How an antibody Fv meets an Hsp90 ATPase activator-like domain, trial by trial

The target is the Activator of Hsp90 ATPase homologue 1/2-like C-terminal domain-containing protein, from the Bacteroidota/Chlorobiota group; the sequence used here may be one domain of it.

Target sequence: MSRSVSSSIEVSAHPFRALHAFVDLDMMRSWWRVERGLVQPRAGGVWALAWERTDAGFRYFESGIVKVYTPGAELVVDNVVYFNPEHPVFGPMRLRVLVRASDGGSVIHVTQDGYGDGAEWDWYYEAVRQAWPATLGLLKQWLEEHPE

The binder is an antibody Fv, a heavy chain (H:) paired with a light chain (L:). Residues are numbered sequentially along each chain, not by an antibody scheme. Residues without a prefix belong to the target.

Starting binder: VH: DVQLQESGPSLVKPSQTLSLTCSVTGDSITSKGWSWIRKFPGNRLEYMGYVTRDGKTAYNPSLKSRISITRDTSKNQYYLDLNSVTTEDTATYYCANLDGDYWGQGTLVTVSA VL: DIVLTQSPATLSVTPGNSVSLSCRASQSIDELFHWYQQKSHESPRLLIKFNNQLASGIPSRFSGSGSGTDFTLSINSVETEDFGMYFCQQLERDTATFGGGTKLEIK

Computed backbone of the complex, before any changes:
């Protein structure tokens, strides 16, 4: 089995709003600081996000194809590819966002798998393993500051 | 501390509606989600459904046409209604919070002619 | 829907020994997964939430592990108060299916 990164967090938001934050570009501009993107939240749709505009273009890109979108429940993005100019292209990977109702609102559970082997993949795996908990913390803070 | 207590009839006739109450103390009914779970003879557990703290419901598809979960915030109670019962609905019924860390004592309901 | 198969159905153990209880899912699960204990004449008690997080007030001799389709509840140095039924539960689907249970009993 390939390696997997998993992270979860409870947020004070309805399951529909919690999952919507992963497909709505206006929300992602705020909590994830996405600067340009296109998301078509349906099977076969595009999932494409870009960060950090520079004079030479966007520094980071992530793209994939939506496999599953069930509002308030599940997003699966297949064929995820990540571009960082200082490293090889990473992919193909799978991103899965699950949302379940909880006492406090919702639990968001993110899984990213499909990591390859080798030193560059080891670096990327460790970077993402550290990044997802911090990223979910930003989402939690933003959702709780913007309940609608 | 949060406490839950089931109440309702211990005997229900086939084709009737089973109605149970869960009384919650130590917390507001609107601060948590709440669920119903039942345990059949033979120790099989079945998750029946829930209501969120915002009042949204979700039900086990096997029960969807027969089940209703509601709540009364003024009484700090929530309810189970299960329509058209058969002897296969004989079980011990539990109320619990949605996260599953607080449970009632359970109440045995027998469905028998 | 996701079926959870627990094995063994019954596990006999002498107090002080360690045991592992298995729960196998019919399809892969991304750690939305709980373990419960139920002693005779008591309500279910949450032991482990989200595969590997100890619930409040649960002794550290309990631990959860596993991924994909194979999940394990471990009990180090079983105590007499640990005998009873153990159930796994998946939370990836609204069915929130439970496993059939494992009975832990004194040898």
């Amino acid at each position: 089995m390939s390696r997997s990164v998993s992270s979860s967090i409870e947020v004070s938001a309805h399951p529909f709003r919690a999952l919507h934050a992963f497909v709505d570009l206006d929300m992602m501009r705020s909590w994830w600081r996405v600067e340009r993107g296109l998301v078509q939240p349906r099977a076969g749709g595009v999932w494409a996000l870009a960060w950090e505009r520079t004079d030479a273009g966007f520094r980071y890109f992530e793209s994939g194809i939506v496999k599953v979108y069930t509002p308030g429940a599940e997003l699966v993005v297949d064929n995820v590819v990540y571009f960082n100019p200082e490293h090889p292209v990473f992919g193909p990977m799978r991103l899965r966002v699950l949302v379940r109702a909880s006492d406090g609102g919702s639990v968001i559970h993110v899984t990213q798998d499909g990591y390859g082997d080798g030193a560059e993949w080891d670096w990327y795996y460790e970077a993402v393993r550290q990044a997802w908990p911090a990223t979910l913390g930003l989402l939690k803070q933003w959702l709780e500051e913007h309940p609608e | 501390d949060v406490q839950l207590q089931e109440s309702g009839p211990s005997l229900v006739k086939p084709s009737q509606t089973l109605s149970l109450t869960c009384s919650v103390t130590g917390d507001s009914i609107t601060s948590k989600g709440w669920s119903w779970i039942r345990k059949f003879p033979g120790n099989r557990l079945e998750y029946m459904g829930y209501v969120t703290r915002d009042g949204k419901t979700a039900y086990n598809p096997s029960l969807k046409s027969r089940i209703s979960i509601t709540r009364d915030t003024s009484k700090n109670q929530y309810y189970l209604d299960l329509n058209s019962v058969t002897t296969e609905d004989t079980a011990t019924y539990y109320c619990a919070n949605l996260d599953g860390d607080y449970w009632g004592q359970g109440t045995l309901v027998t469905v028998s002619a | 829907d996701i079926v959870l198969t627990q094995s063994p159905a019954t596990l006999s153990v002498t107090p002080g020994n360690s045991v592992s209880l298995s729960c196998r899912a019919s399809q892969s699960i991304d750690e939305l997964f709980h373990w419960y204990q139920q002693k005779s004449h008591e309500s279910p008690r949450l032991l482990i939430k989200f595969n590997n997080q100890l619930a409040s007030g649960i002794p550290s001799r309990f631990s959860g592990s596993g991924s994909g389709t194979d999940f394990t509840l471990s009990i180090n140095s079983v105590e007499t108060e640990d005998f009873g039924m153990y159930f796994c539960q998946q939370l990836e689907r609204d069915t929130a299916t439970f496993g059939g249970g494992t009975k832990l009993e004194i040898k």

Every structure and every outcome below is computed, not measured, so all statements about binding are predictions.

The site is mostly a face of strands, edged by loops. In the starting model, the light chain lies over the basic residues Arg94, Arg96 and Arg100, with Leu98, Val107 and His109 nearby. The heavy chain covers the stretch from Ala101 to Gly105, rich in small residues and including the acidic Asp103, and reaches His14.

Problem: H:Tyr50 sits in CDR-H2, facing the target. What happens with the substitution H:tyrosine 50 to arginine?

Solution: This trial ranks worse, and tyrosine stays. H:Tyr50 rests against Ala101, while the arginine finds no reliably modelled position. A likely reason is that a small nonpolar residue like Ala101 offers a positive charge little in return for the lost aromatic ring.

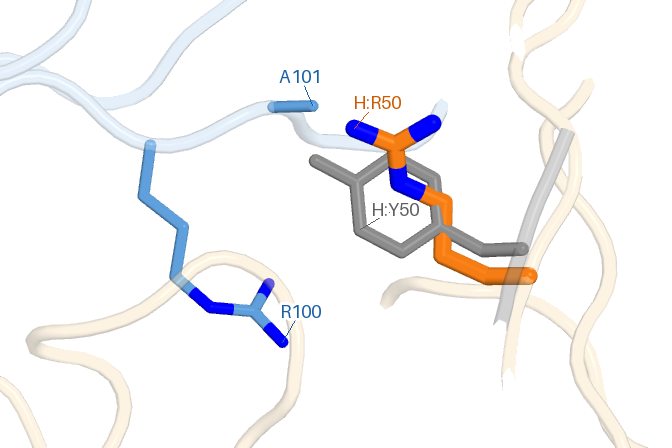
The close-up shows H:tyrosine 50 to arginine, with the old side chain in gray, the new one in orange, and target residues Arg100 and Ala101 in blue. In every panel, a dashed line is a polar contact in that particular model; the text counts only contacts that most of the models share.

Problem: L:Leu91 belongs to CDR-L3. Does the substitution L:leucine 91 to isoleucine matter?

Solution: It is predicted to be neutral, so the best design so far keeps leucine. L:Leu91 reaches Arg100 through a backbone hydrogen bond; isoleucine leaves only a marginal contact there. The two side chains are alike in size and polarity, which may be why so little changes.

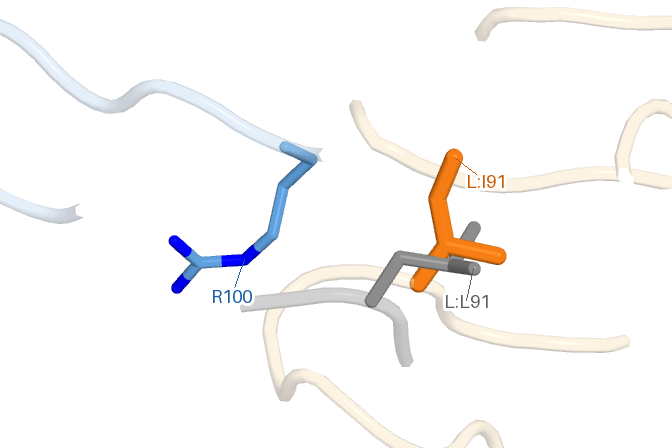
The close-up shows L:leucine 91 to isoleucine beside target residue Arg100.

Problem: H:Asp101 lies toward the end of CDR-H3. How does the substitution H:aspartate 101 to leucine fare?

Solution: Predicted binding is weaker, and aspartate is retained. This is a surprise on charge alone, since H:Asp101 sits near Asp103, another negative residue, and leucine removes that clash. The leucine makes no lasting contact with the target, and the listed contacts do not explain the loss.

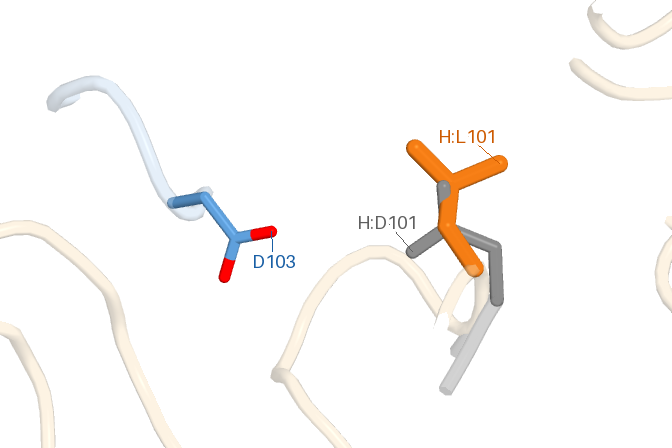
The close-up shows H:aspartate 101 to leucine beside target residue Asp103.

Problem: H:Asp54 is at the outer part of the interface, in CDR-H2. What does the substitution H:aspartate 54 to glutamate do?

Solution: The trial ranks about level with the best design so far, which is left unchanged. H:Asp54 both hydrogen-bonds to His14 and lies against it; glutamate keeps only the second contact. Elsewhere, H:Arg53 gains a hydrogen bond to Ser12. The negative charge is the same in both residues, which fits the small effect.

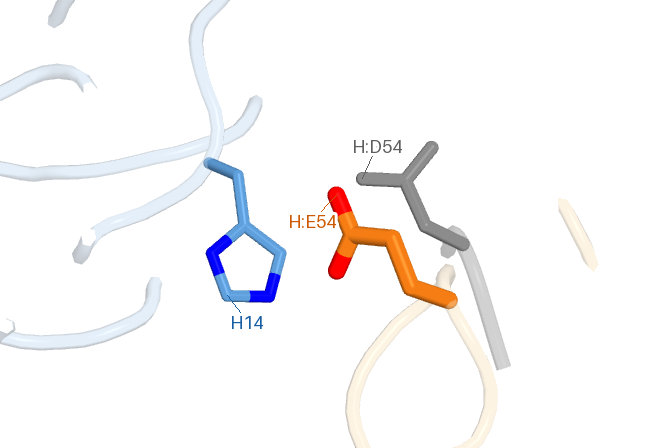
The close-up shows H:aspartate 54 to glutamate beside target residue His14.

Problem: The same position can also take a ring. What follows from the substitution H:aspartate 54 to phenylalanine?

Solution: It is expected to be a stronger binder, and phenylalanine is carried forward. The hydrogen bond to His14 disappears, but the new side chain lies against Ala13, His14 and Gly105. A broad aromatic surface probably suits this patch of small residues beside a histidine ring.

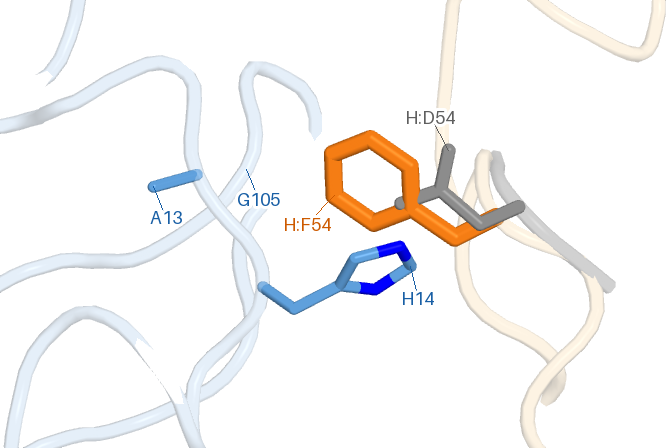
The close-up shows H:aspartate 54 to phenylalanine with target residues Ala13, His14 and Gly105.

Problem: L:Ile29 is in CDR-L1, on the light chain's side of the site. What is the effect of the substitution L:isoleucine 29 to aspartate?

Solution: This one is predicted to be beneficial and joins the best design so far. The isoleucine has no lasting contact with the target, whereas the aspartate forms a salt bridge with Arg94. Opposite charges meeting is the likely gain. There are costs: L:Glu92 loses its salt bridge with Arg96 and its backbone hydrogen bond to Arg100, and L:Asp30 loses its backbone hydrogen bond to His109. In exchange, L:Leu91 now touches Arg100, and L:Arg93 settles against Thr70 and Ala73.

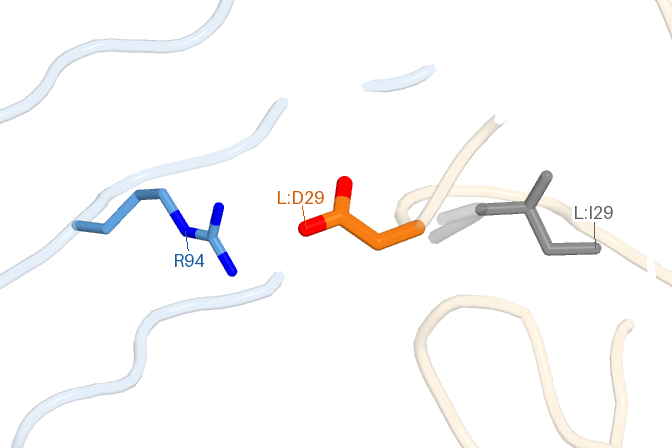
The close-up shows L:isoleucine 29 to aspartate beside target residue Arg94, with the old binder laid onto the new pose.

Problem: H:Asp99 sits in the middle of CDR-H3. Does the substitution H:aspartate 99 to asparagine change the picture?

Solution: Hardly: the trial is predicted to be neutral, and aspartate remains. H:Asp99 has two acidic neighbors, Glu10 and Asp103, yet it also hydrogen-bonds to Asp103. Asparagine keeps those bonds, adds one to the Asp103 side chain and sheds the like charge. That looks favorable on paper, but alone it does not lift the ranking.

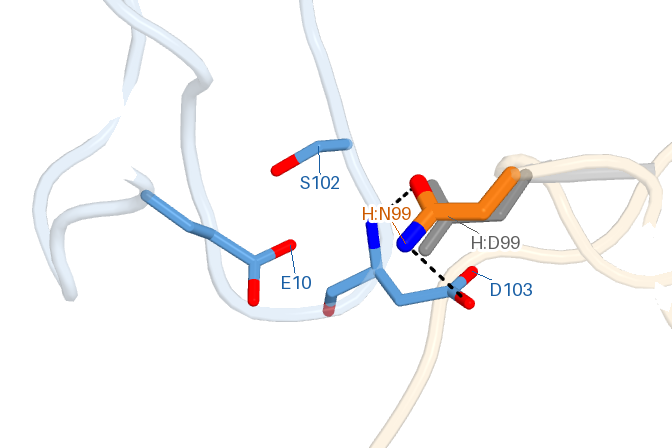
The close-up shows H:aspartate 99 to asparagine with target residues Glu10, Ser102 and Asp103.

Problem: What if the CDR-H2 ring is now exchanged for an acid, with the substitution H:phenylalanine 54 to aspartate?

Solution: Predicted binding is about the same, and phenylalanine stays. The contacts with Ala13, His14 and Gly105 shrink to a faint touch on His14. The benefit of phenylalanine seen earlier therefore does not show clearly once L:Asp29 is present, and the contacts do not say why.

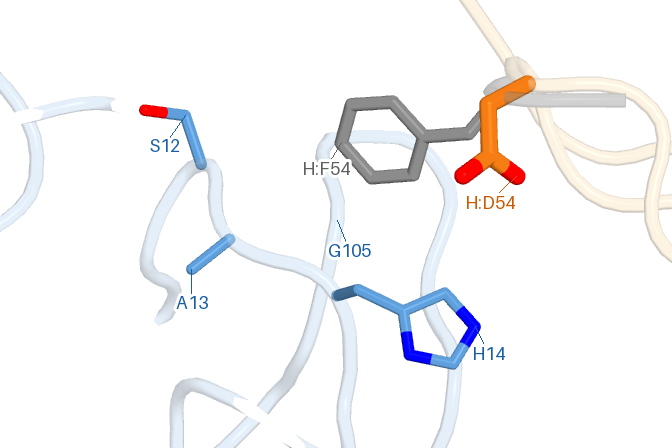
The close-up shows H:phenylalanine 54 to aspartate with target residues Ser12, Ala13, His14 and Gly105.

Problem: L:Glu92 is in CDR-L3, near the basic strand residues. Can its side chain be removed, with the substitution L:glutamate 92 to glycine?

Solution: Apparently so, since the trial ranks about equal, though glutamate is kept. In the best design so far, L:Glu92 only grazes Arg100. Glycine makes a backbone hydrogen bond to Arg100, and L:Leu32 also comes to rest on that residue. With so slight a contact to lose, a neutral result is unsurprising.

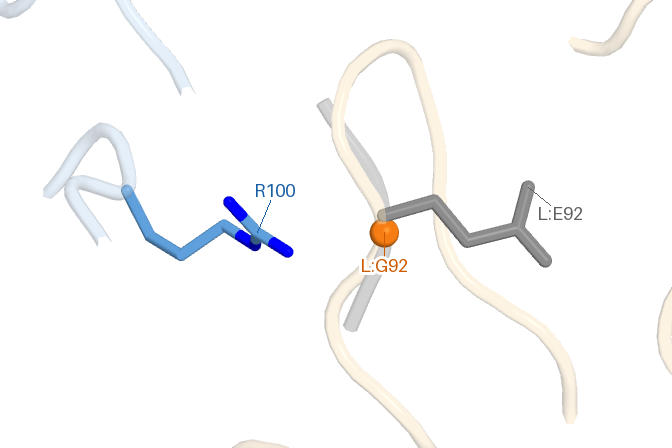
The close-up shows L:glutamate 92 to glycine beside target residue Arg100.

Problem: Three substitutions now come together: H:serine 31 to asparagine and H:lysine 32 to glutamine in CDR-H1, and L:leucine 32 to alanine in CDR-L1. How does the combination do?

Solution: It ranks far worse, and none of the three is kept. Beforehand, H:Ser31 only brushes Asp103, H:Lys32 lies against Asp103, and L:Leu32 covers Leu98 and His109. Afterward, none of the new side chains has a trustworthy placement. Losing a positive charge near Asp103 and nonpolar bulk near Leu98 could both hurt, but the trial cannot separate them.

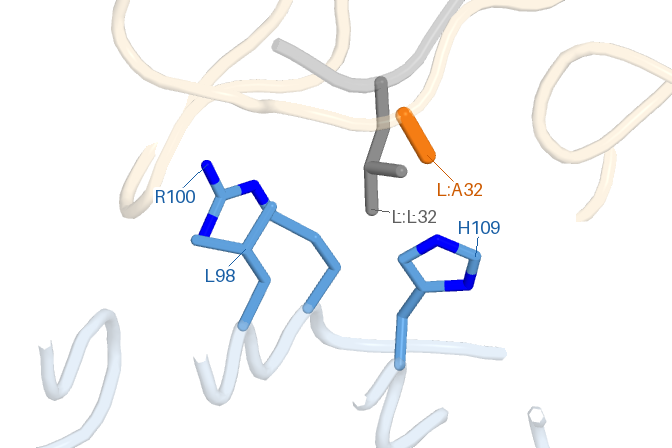
The close-up shows L:leucine 32 to alanine with target residues Leu98, Arg100 and His109, the variant laid onto the earlier design's pose.

Problem: H:Gly33, in CDR-H1, has no side chain to offer. What does the substitution H:glycine 33 to asparagine bring?

Solution: It is predicted to be neutral, and glycine stays. The backbone hydrogen bond to Asp103 survives, and the asparagine side chain adds one to the backbone of Ser102. Meanwhile, H:Tyr50 lets go of Ala101 and H:Arg53 loses its contacts with Gly104, while small gains appear around H:Asp99, L:Asp29 and L:Asp30. Gains and losses plausibly cancel.

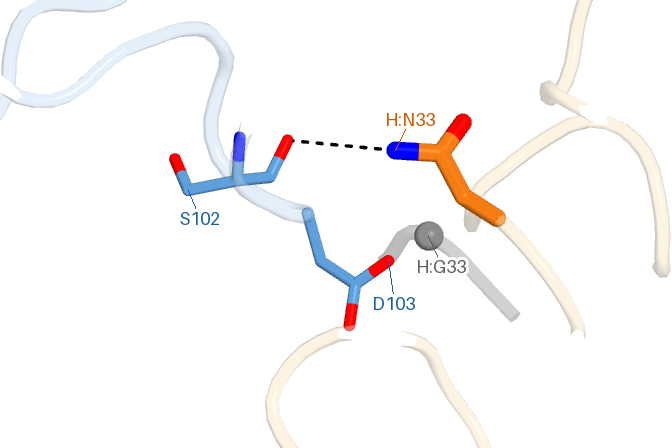
The close-up shows H:glycine 33 to asparagine with target residues Ser102 and Asp103.

Problem: Another triple joins H:lysine 32 to glutamine in CDR-H1, L:phenylalanine 50 to serine in CDR-L2 and L:arginine 93 to glutamine in CDR-L3. Where does it land?

Solution: Predicted binding is much weaker, and all three are dropped. H:Lys32 lies against Asp103, L:Phe50 against Val107, and L:Arg93 against Phe16, Thr70 and Ala73, with a hydrogen bond to the backbone of Pro71. No replacement is placed with confidence. Swapping a ring for a small polar group beside Val107 is one plausible cost, but blame cannot be assigned.

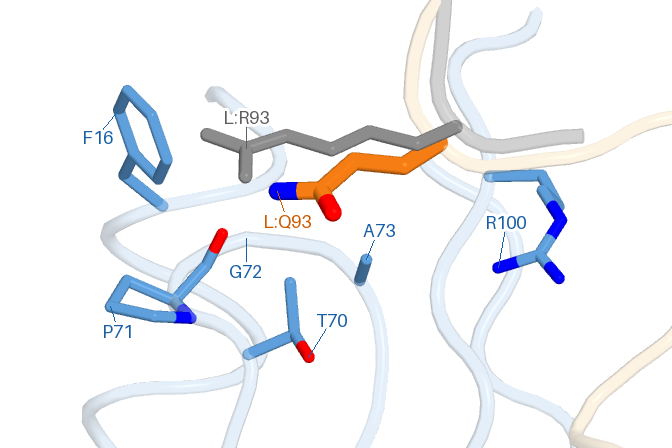
The close-up shows L:arginine 93 to glutamine with target residues Phe16, Thr70, Pro71, Gly72, Ala73 and Arg100, the variant laid onto the earlier design's pose.

Problem: H:Leu98 is in CDR-H3, close to the target's loop. What does the substitution H:leucine 98 to glutamate do?

Solution: It is predicted to be strongly deleterious, and leucine remains. H:Leu98 covers Ala101 and Ser102 and makes a backbone hydrogen bond to Asp103. Glutamate has no dependable modelled position. Its negative charge probably fits poorly beside nonpolar Ala101 and acidic Asp103.

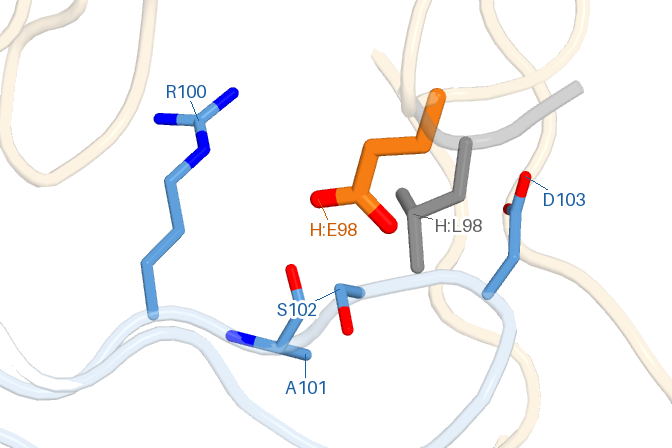
The close-up shows H:leucine 98 to glutamate with target residues Arg100, Ala101, Ser102 and Asp103.

Problem: Three more substitutions arrive together: H:lysine 56 to glutamate in CDR-H2, H:aspartate 99 to asparagine in CDR-H3 and L:glutamate 92 to glutamine in CDR-L3. What is their joint effect?

Solution: The trio is predicted to bind more tightly, and all three are carried forward. H:Lys56 barely meets His14, whereas glutamate hydrogen-bonds to it and lies against it. H:Asn99 keeps its bonds to Asp103 and adds side-chain hydrogen bonds to Glu10 and Asp103, where the aspartate brought like charge. L:Gln92 gains a backbone hydrogen bond to Arg100, while L:Arg93 loses Thr70. Asparagine 99 alone was neutral earlier, and the other two are untested singly, so the credit stays shared.

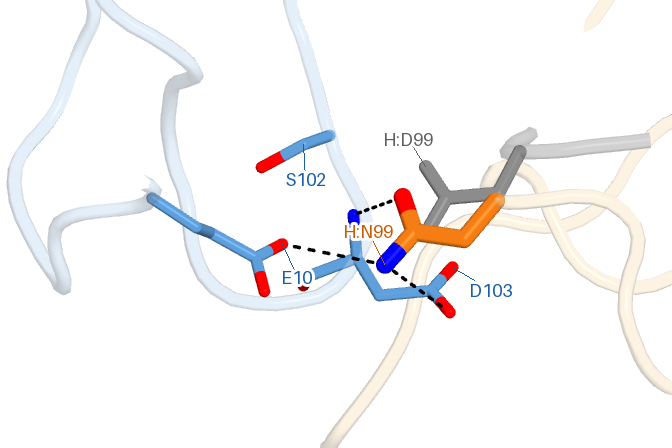
The close-up shows H:aspartate 99 to asparagine with target residues Glu10, Ser102 and Asp103.

This last design is the overall best, and it ranks far better than the start. It carries H:Phe54, H:Glu56, H:Asn99, L:Asp29 and L:Gln92.

Final binder: VH: DVQLQESGPSLVKPSQTLSLTCSVTGDSITSKGWSWIRKFPGNRLEYMGYVTRFGETAYNPSLKSRISITRDTSKNQYYLDLNSVTTEDTATYYCANLNGDYWGQGTLVTVSA VL: DIVLTQSPATLSVTPGNSVSLSCRASQSDDELFHWYQQKSHESPRLLIKFNNQLASGIPSRFSGSGSGTDFTLSINSVETEDFGMYFCQQLQRDTATFGGGTKLEIK

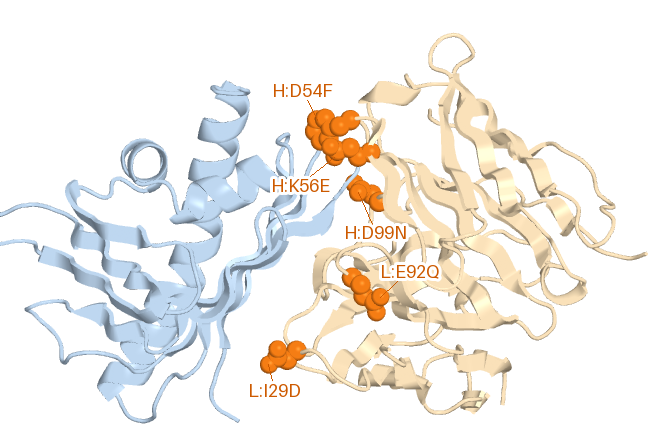
The whole final complex is shown with the target in pale blue, the binder in pale orange, and the side chains that differ from the start as orange spheres.

What does this target want from a binder? On the light-chain side, the predictions favor acids facing the arginines: L:Asp29, L:Asp30 and L:Glu31 all form salt bridges there in the final model, though only position 29 is tested. L:Leu32 and L:Phe50 supply nonpolar cover near Val107; their replacements fail only in company, so their own weight is uncertain. L:91 and L:92 tolerate change.

On the heavy-chain side, the predictions favor an aromatic at H:50 and a nonpolar side chain at H:98, both against Ala101; arginine at the first and glutamate at the second are best avoided. H:Asp101 is better kept than made leucine, for reasons the contacts leave open. Near Asp103, H:Lys32 looks suitable but is never tested alone, and H:99 accepts aspartate or asparagine. Around His14, phenylalanine at H:54 helps in one setting and is matched by aspartate in another, while glutamate at H:56 is promising but unproven by itself.